Client: The target is an SRPBCC family protein from Mycolicibacterium: MAHVEATALVDRNIDELWREIGPFHAVAEWHPMLARVEGSGDEIGALRAAETRDNQHQVERLIALNPEDHRYRYEIMSTDMPVDHYVGDFSARPEDGQHSTVIWSADFEVTAGDETEVASMVRRFLASGVENLARRYA

The starting antibody Fv, numbered sequentially along each chain: VH: QVQLVQSGAEVKKPGASVKVSCKAFGYTFTSYYIHWVRQAPGQGLEWVGWINPDSGDTNYAQKFQGRVTMTRDTSISTAYMELSRLRSDDTAVYYCARERHNLVGLDIWGQGTMVTVSS VL: DIQMTQSPSSVSASVGDRVTIACRASESIMRVLNWYQQRPGKAPQLLIYAASNLHSGVPSRFSGSGSGTDFTLTINSLQPEDFATYYCQQILFEPATFGGGTKLEIK

Consultant: Every structure and outcome here comes from computational prediction, with nothing measured in a lab.

Client: Does the mutant with VH Asn102→Gly and VL Glu94→Thr gain or lose affinity compared with the start?

Consultant: It gains predicted affinity and becomes the running best. VH Asn102 hydrogen-bonds to target Asp84; glycine instead takes over VH Leu103's backbone bond to target Met77, perhaps through added flexibility. VH Val104 also gains contact with Met77. VL position 94 still grazes target Ser40 but leaves Gly45. Either edit could be responsible.

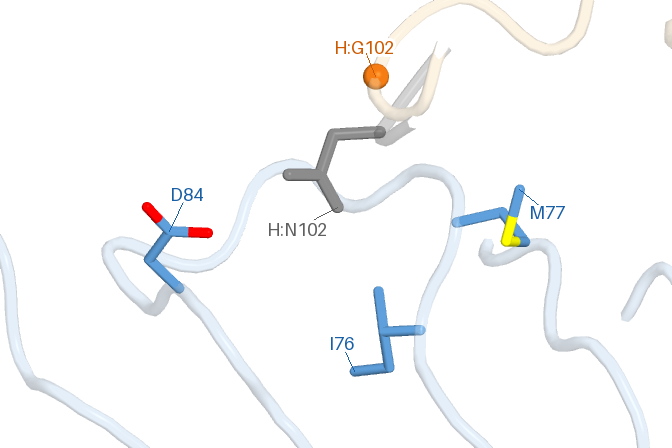
VH Asn102→Gly near target Met77 and Asp84, with the old side chain gray, the new orange and target residues blue. In every panel, a dashed line is a polar contact in that particular model; only those that persist from model to model count as bonds in the text.

Client: If we swap in VL Met30→Leu, does the binder hold on any differently?

Consultant: Yes, it is predicted to hold better, so leucine stays. It keeps methionine's contacts with target Arg36, Glu38, Ala49 and Ala50, dropping Glu51. A shorter, less flexible hydrophobic side chain may settle more easily against these strands.

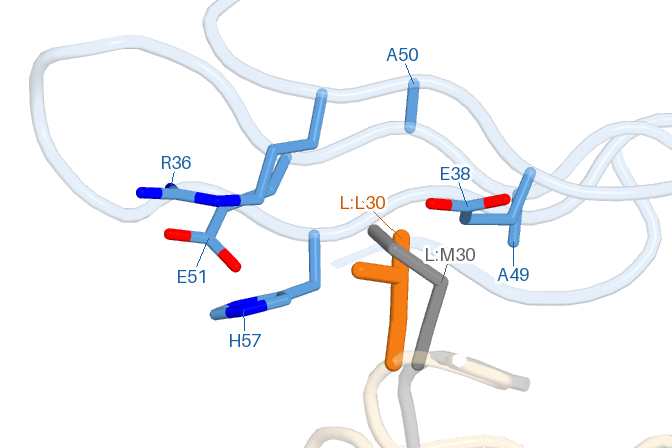
VL Met30→Leu beside target Arg36, Glu38 and Ala49.

Client: Would you expect VL Leu30→Met with VL Arg31→Lys to loosen the hold?

Consultant: Yes, the modelled hold loosens, so neither is kept. Methionine trades target Ala50 for Glu51, and lysine loses arginine's contact with target His57. Undoing the previous edit could explain this alone, leaving lysine's effect uncertain.

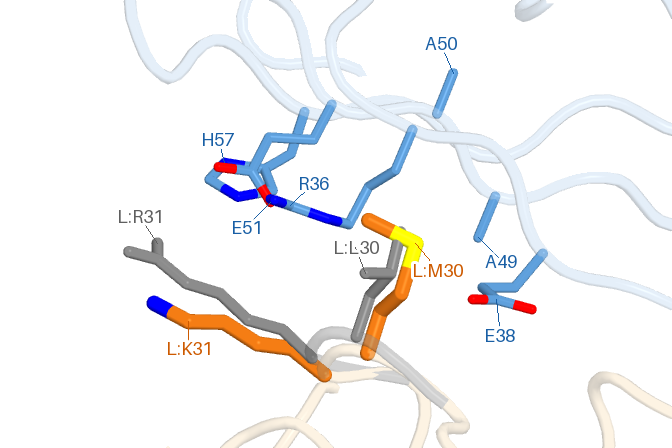
VL Leu30→Met and Arg31→Lys near target Ala50, Glu51 and His57.

Client: I'm worried VH Trp50→Asn with VH His101→Tyr might wreck binding. Should I be?

Consultant: Yes, binding is predicted to worsen sharply. In the running best, the tryptophan rests against target Gly45 and the histidine against target Met77. The mutant cannot be placed reliably, so its contacts are unknown. Losing a broad ring over glycine's exposed backbone is one possible cause.

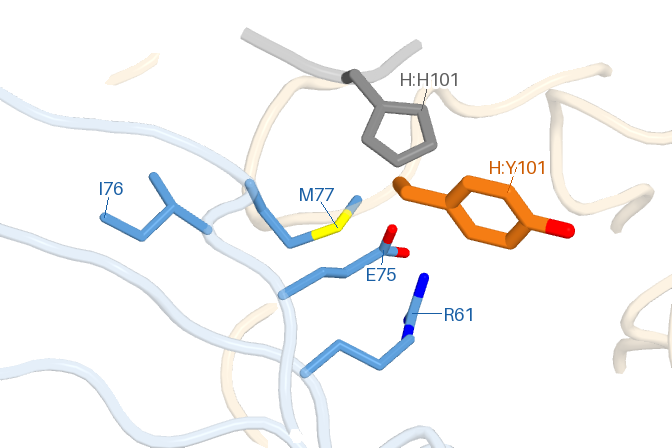
VH His101→Tyr, overlaid on the earlier pose, near target Glu75 and Met77.

Client: Does VH Gly102→Leu with VL Phe93→Leu gain or lose affinity?

Consultant: It loses a great deal of predicted affinity, with no dependable binding arrangement. The glycine's backbone bond to target Met77 may depend on a shape leucine disfavors, or the phenylalanine's contacts with target Glu38, Gly39 and Ser40 may suffer.

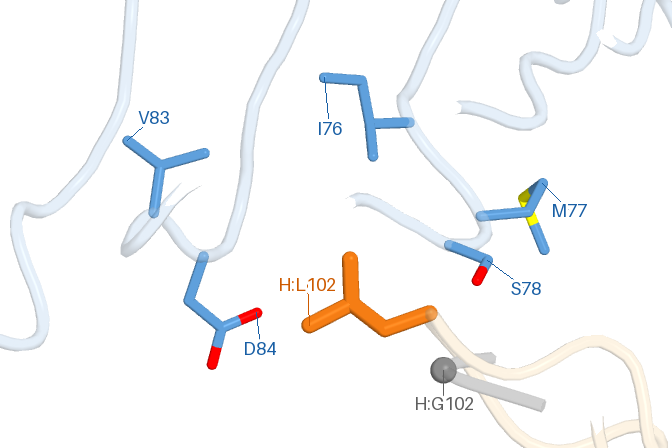
VH Gly102→Leu near target Met77, Ser78 and Asp84.

Client: With VH His101→Glu and VL Leu92→Tyr, does the binder hold on differently?

Consultant: Yes, its predicted hold is far weaker and its placement uncertain. Beforehand, the histidine touches target Met77, and the leucine nestles among target Glu38, Gly39, Leu47, Arg48 and Ala49. Tyrosine may be too large there, or glutamate may repel target Glu75.

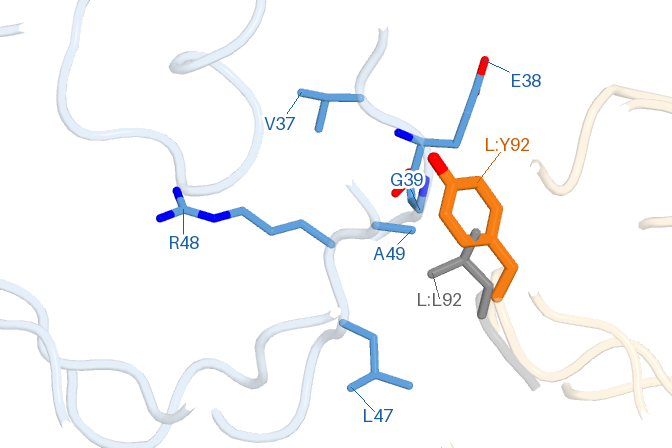
VL Leu92→Tyr, overlaid on the earlier pose, near target Gly39, Leu47 and Ala49.

Client: Would you expect VL Phe93→His to loosen the hold?

Consultant: No, the computed hold is about unchanged, and phenylalanine stays. Histidine loses target Glu38 but still lies against Gly39 and Ser40, suggesting a smaller, more polar ring suffices on this loop.

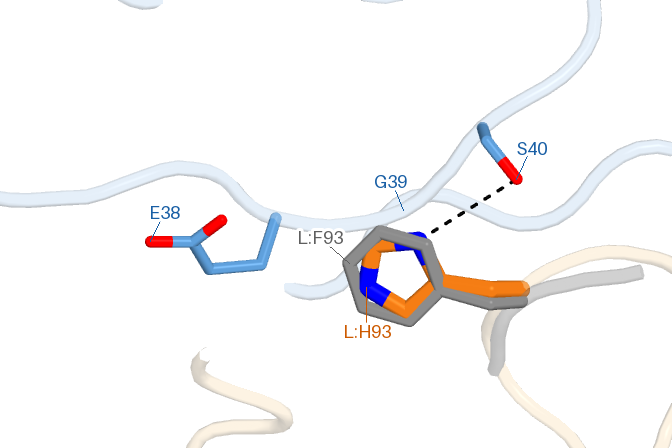
VL Phe93→His beside target Glu38, Gly39 and Ser40.

Client: Should I worry about VH Leu103→Arg?

Consultant: Yes, predicted binding is much worse. Leucine only brushes target Met77, whereas arginine makes a backbone hydrogen bond to it, and VL Arg31 gains a bond to target His57. However, VH His101 loses its packing against Met77. That loss or the added charge may outweigh the new bonds.

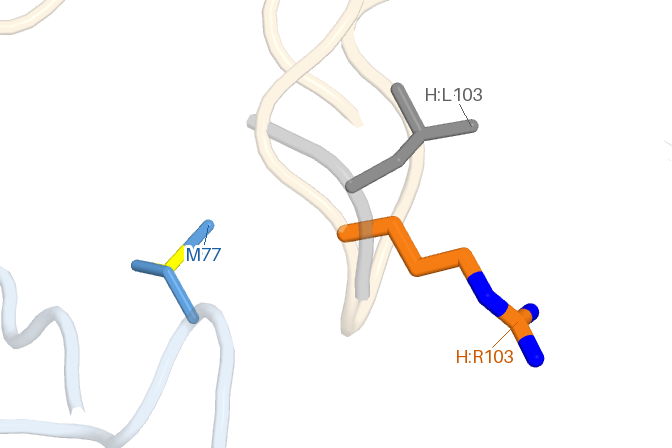
VH Leu103→Arg beside target Met77.

Client: Does VH Asn59→Gln with VL Leu30→Asp gain or lose affinity?

Consultant: It loses predicted affinity. Glutamine turns a faint contact with target Glu43 into a hydrogen bond, and aspartate bonds to target His57. But aspartate retains only target Ala49 from leucine's packing and sits near the similarly negative Glu51, which plausibly costs more.

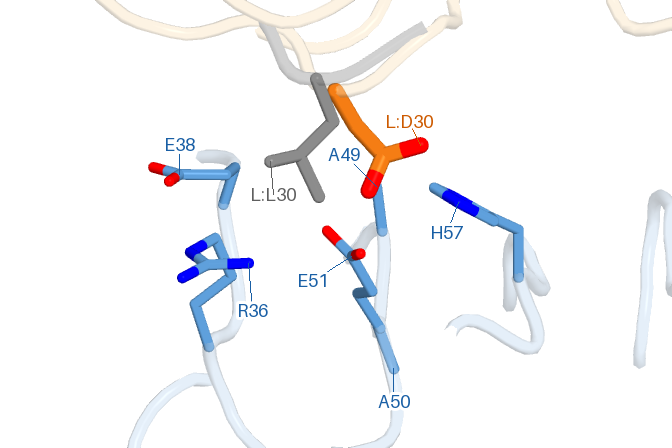
VL Leu30→Asp near target Ala49, Glu51 and His57.

Client: If we swap in VL Leu30→Asn and VL Phe93→Gln, does the hold change?

Consultant: Yes, it is predicted to weaken. Asparagine hydrogen-bonds to target Glu38, as does VL Ser28, and glutamine to target Ser40. Yet most of the replaced residues' packing disappears, VL Leu92 leaves target Arg48 and Ala49, and VL Thr94 loses its backbone bond to Ser40. Polar bonds seem a poor substitute for that packing.

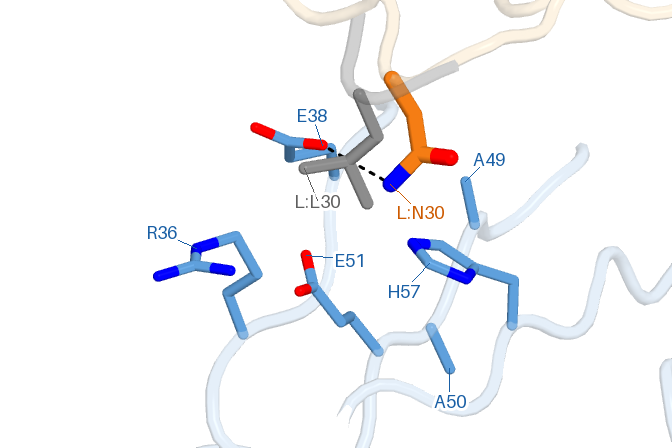
VL Leu30→Asn near target Glu38 and Ala49.

Client: Would you expect VH Asp57→Pro to loosen the hold?

Consultant: No, the modelled hold is much the same, so aspartate stays. Proline sits against target Ile44, which aspartate hardly reaches, but the added contact brings no evident benefit.

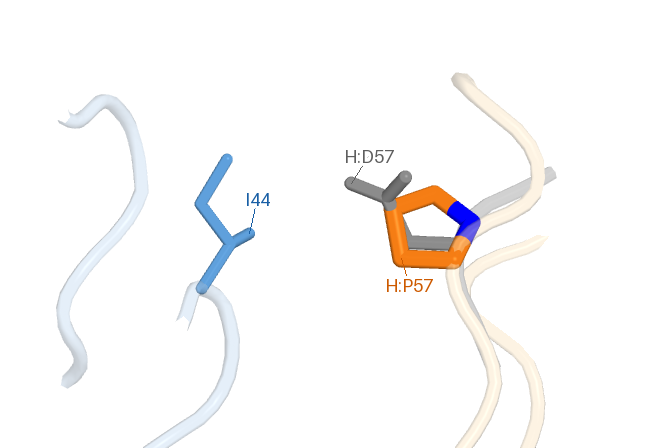
VH Asp57→Pro beside target Ile44.

Client: I'm worried about VH Gly105→Ala with VL Ile29→Leu. Should I be?

Consultant: No, binding is predicted to improve, and both join the running best. Neither position touches the target consistently, before or after. Elsewhere, VH Asn59 gains a hydrogen bond to target Glu43, while VH Val104 loses target Met77. The loops may shift, but the contacts give no clear explanation.

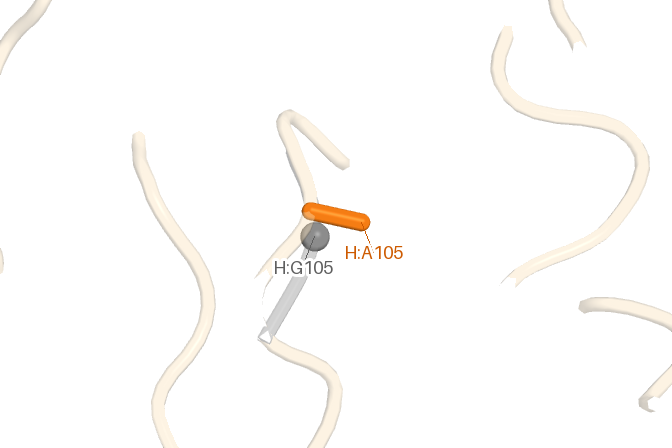
A close-up of VH Gly105→Ala, with no target residue near enough to draw.

Client: Does VH Trp50→Gln with VL Leu92→Lys gain or lose affinity?

Consultant: Predicted affinity falls steeply, and no trustworthy pose emerges. The edits remove the ring over target Gly45 and put a charge where leucine fits against target Leu47, Arg48 and Ala49. Either loss of hydrophobic surface could be responsible.

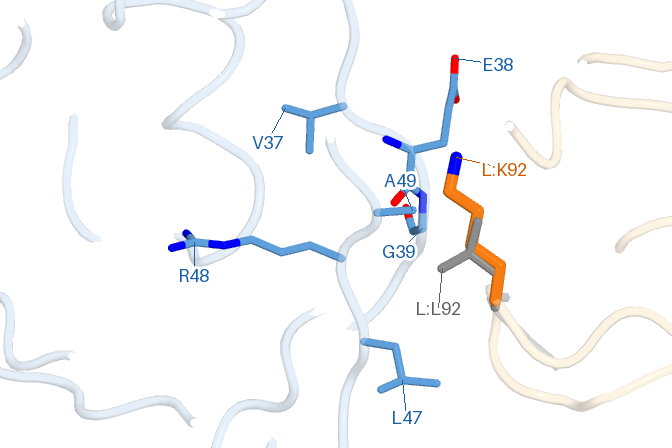
VL Leu92→Lys, overlaid on the earlier pose, near target Leu47, Arg48 and Ala49.

Client: With VL Ser28→Thr and VL Leu30→Ile, does it hold on any differently?

Consultant: Not really; the prediction is about the same, so neither is kept. Threonine touches target Glu38 as serine does. Isoleucine covers leucine's patch plus target Glu51, suggesting another branched hydrophobic residue fits.

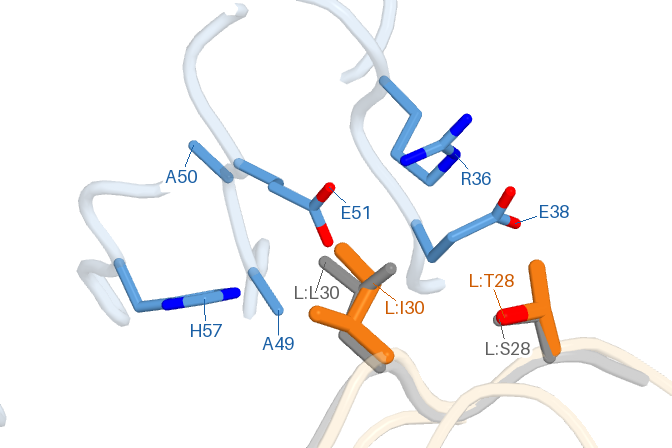
VL Ser28→Thr and Leu30→Ile near target Glu38, Ala49 and Glu51.

Client: Would you expect VH Tyr32→His with VH Arg100→Asn to loosen the hold?

Consultant: No, the predicted hold tightens, and both are kept. Neither position has a stable target contact in either version, so the effect is probably indirect. VH His101 now packs against and hydrogen-bonds to target Glu75, giving up its bond to target Ile76's backbone, while VH Gly102 loses its bond to target Met77.

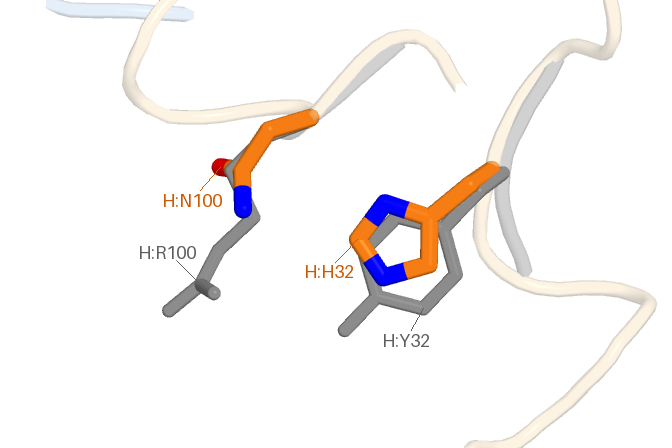
VH Tyr32→His and Arg100→Asn, with no target residue near enough to draw.

Client: Which design is best overall?

Consultant: The one carrying VH Tyr32→His, Arg100→Asn, Asn102→Gly and Gly105→Ala, with VL Ile29→Leu, Met30→Leu and Glu94→Thr. It is predicted to bind far better than the start, with a confidently modelled interface: VH: QVQLVQSGAEVKKPGASVKVSCKAFGYTFTSHYIHWVRQAPGQGLEWVGWINPDSGDTNYAQKFQGRVTMTRDTSISTAYMELSRLRSDDTAVYYCARENHGLVALDIWGQGTMVTVSS VL: DIQMTQSPSSVSASVGDRVTIACRASESLLRVLNWYQQRPGKAPQLLIYAASNLHSGVPSRFSGSGSGTDFTLTINSLQPEDFATYYCQQILFTPATFGGGTKLEIK

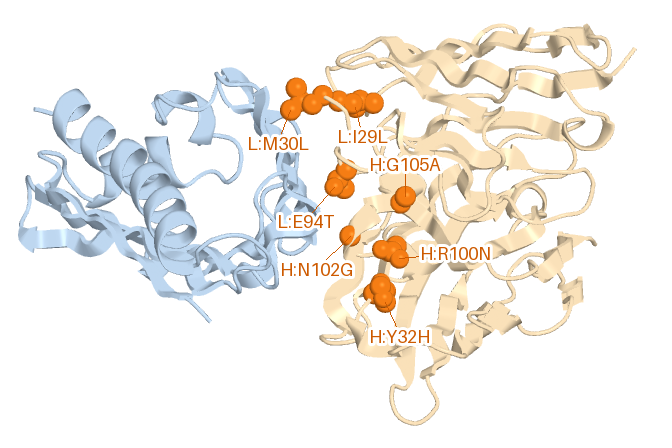
The final complex, with the target pale blue, the binder pale orange and changed side chains as orange spheres.

Client: What does this target want from a binder?

Consultant: The predictions favor branched hydrophobic residues at VL 30 and 92, against the target strands around Glu38 and Ala49. VL Leu30 is the only gain traced to a single edit. VL 93 accepts a phenylalanine or histidine ring over target Gly39 and Ser40, while VL Arg31 meets target His57.

The favored design also keeps VH Trp50 over target Gly45, VH His101 against target Glu75 and Met77, and glycine at VH 102. VH Tyr33 and a salt bridge from VH Glu99 engage target Arg61, and VH Val104 covers target Val59 and Met77, though no edit tests those positions. Loop residues outside the contact surface can matter too.

The predictions disfavor arginine at VH 103. On the less certain evidence of paired edits, they also disfavor aspartate or asparagine at VL 30, tyrosine or lysine at VL 92, and polar amides at VH 50. Above all, they favor preserving close packing over trading it for extra hydrogen bonds.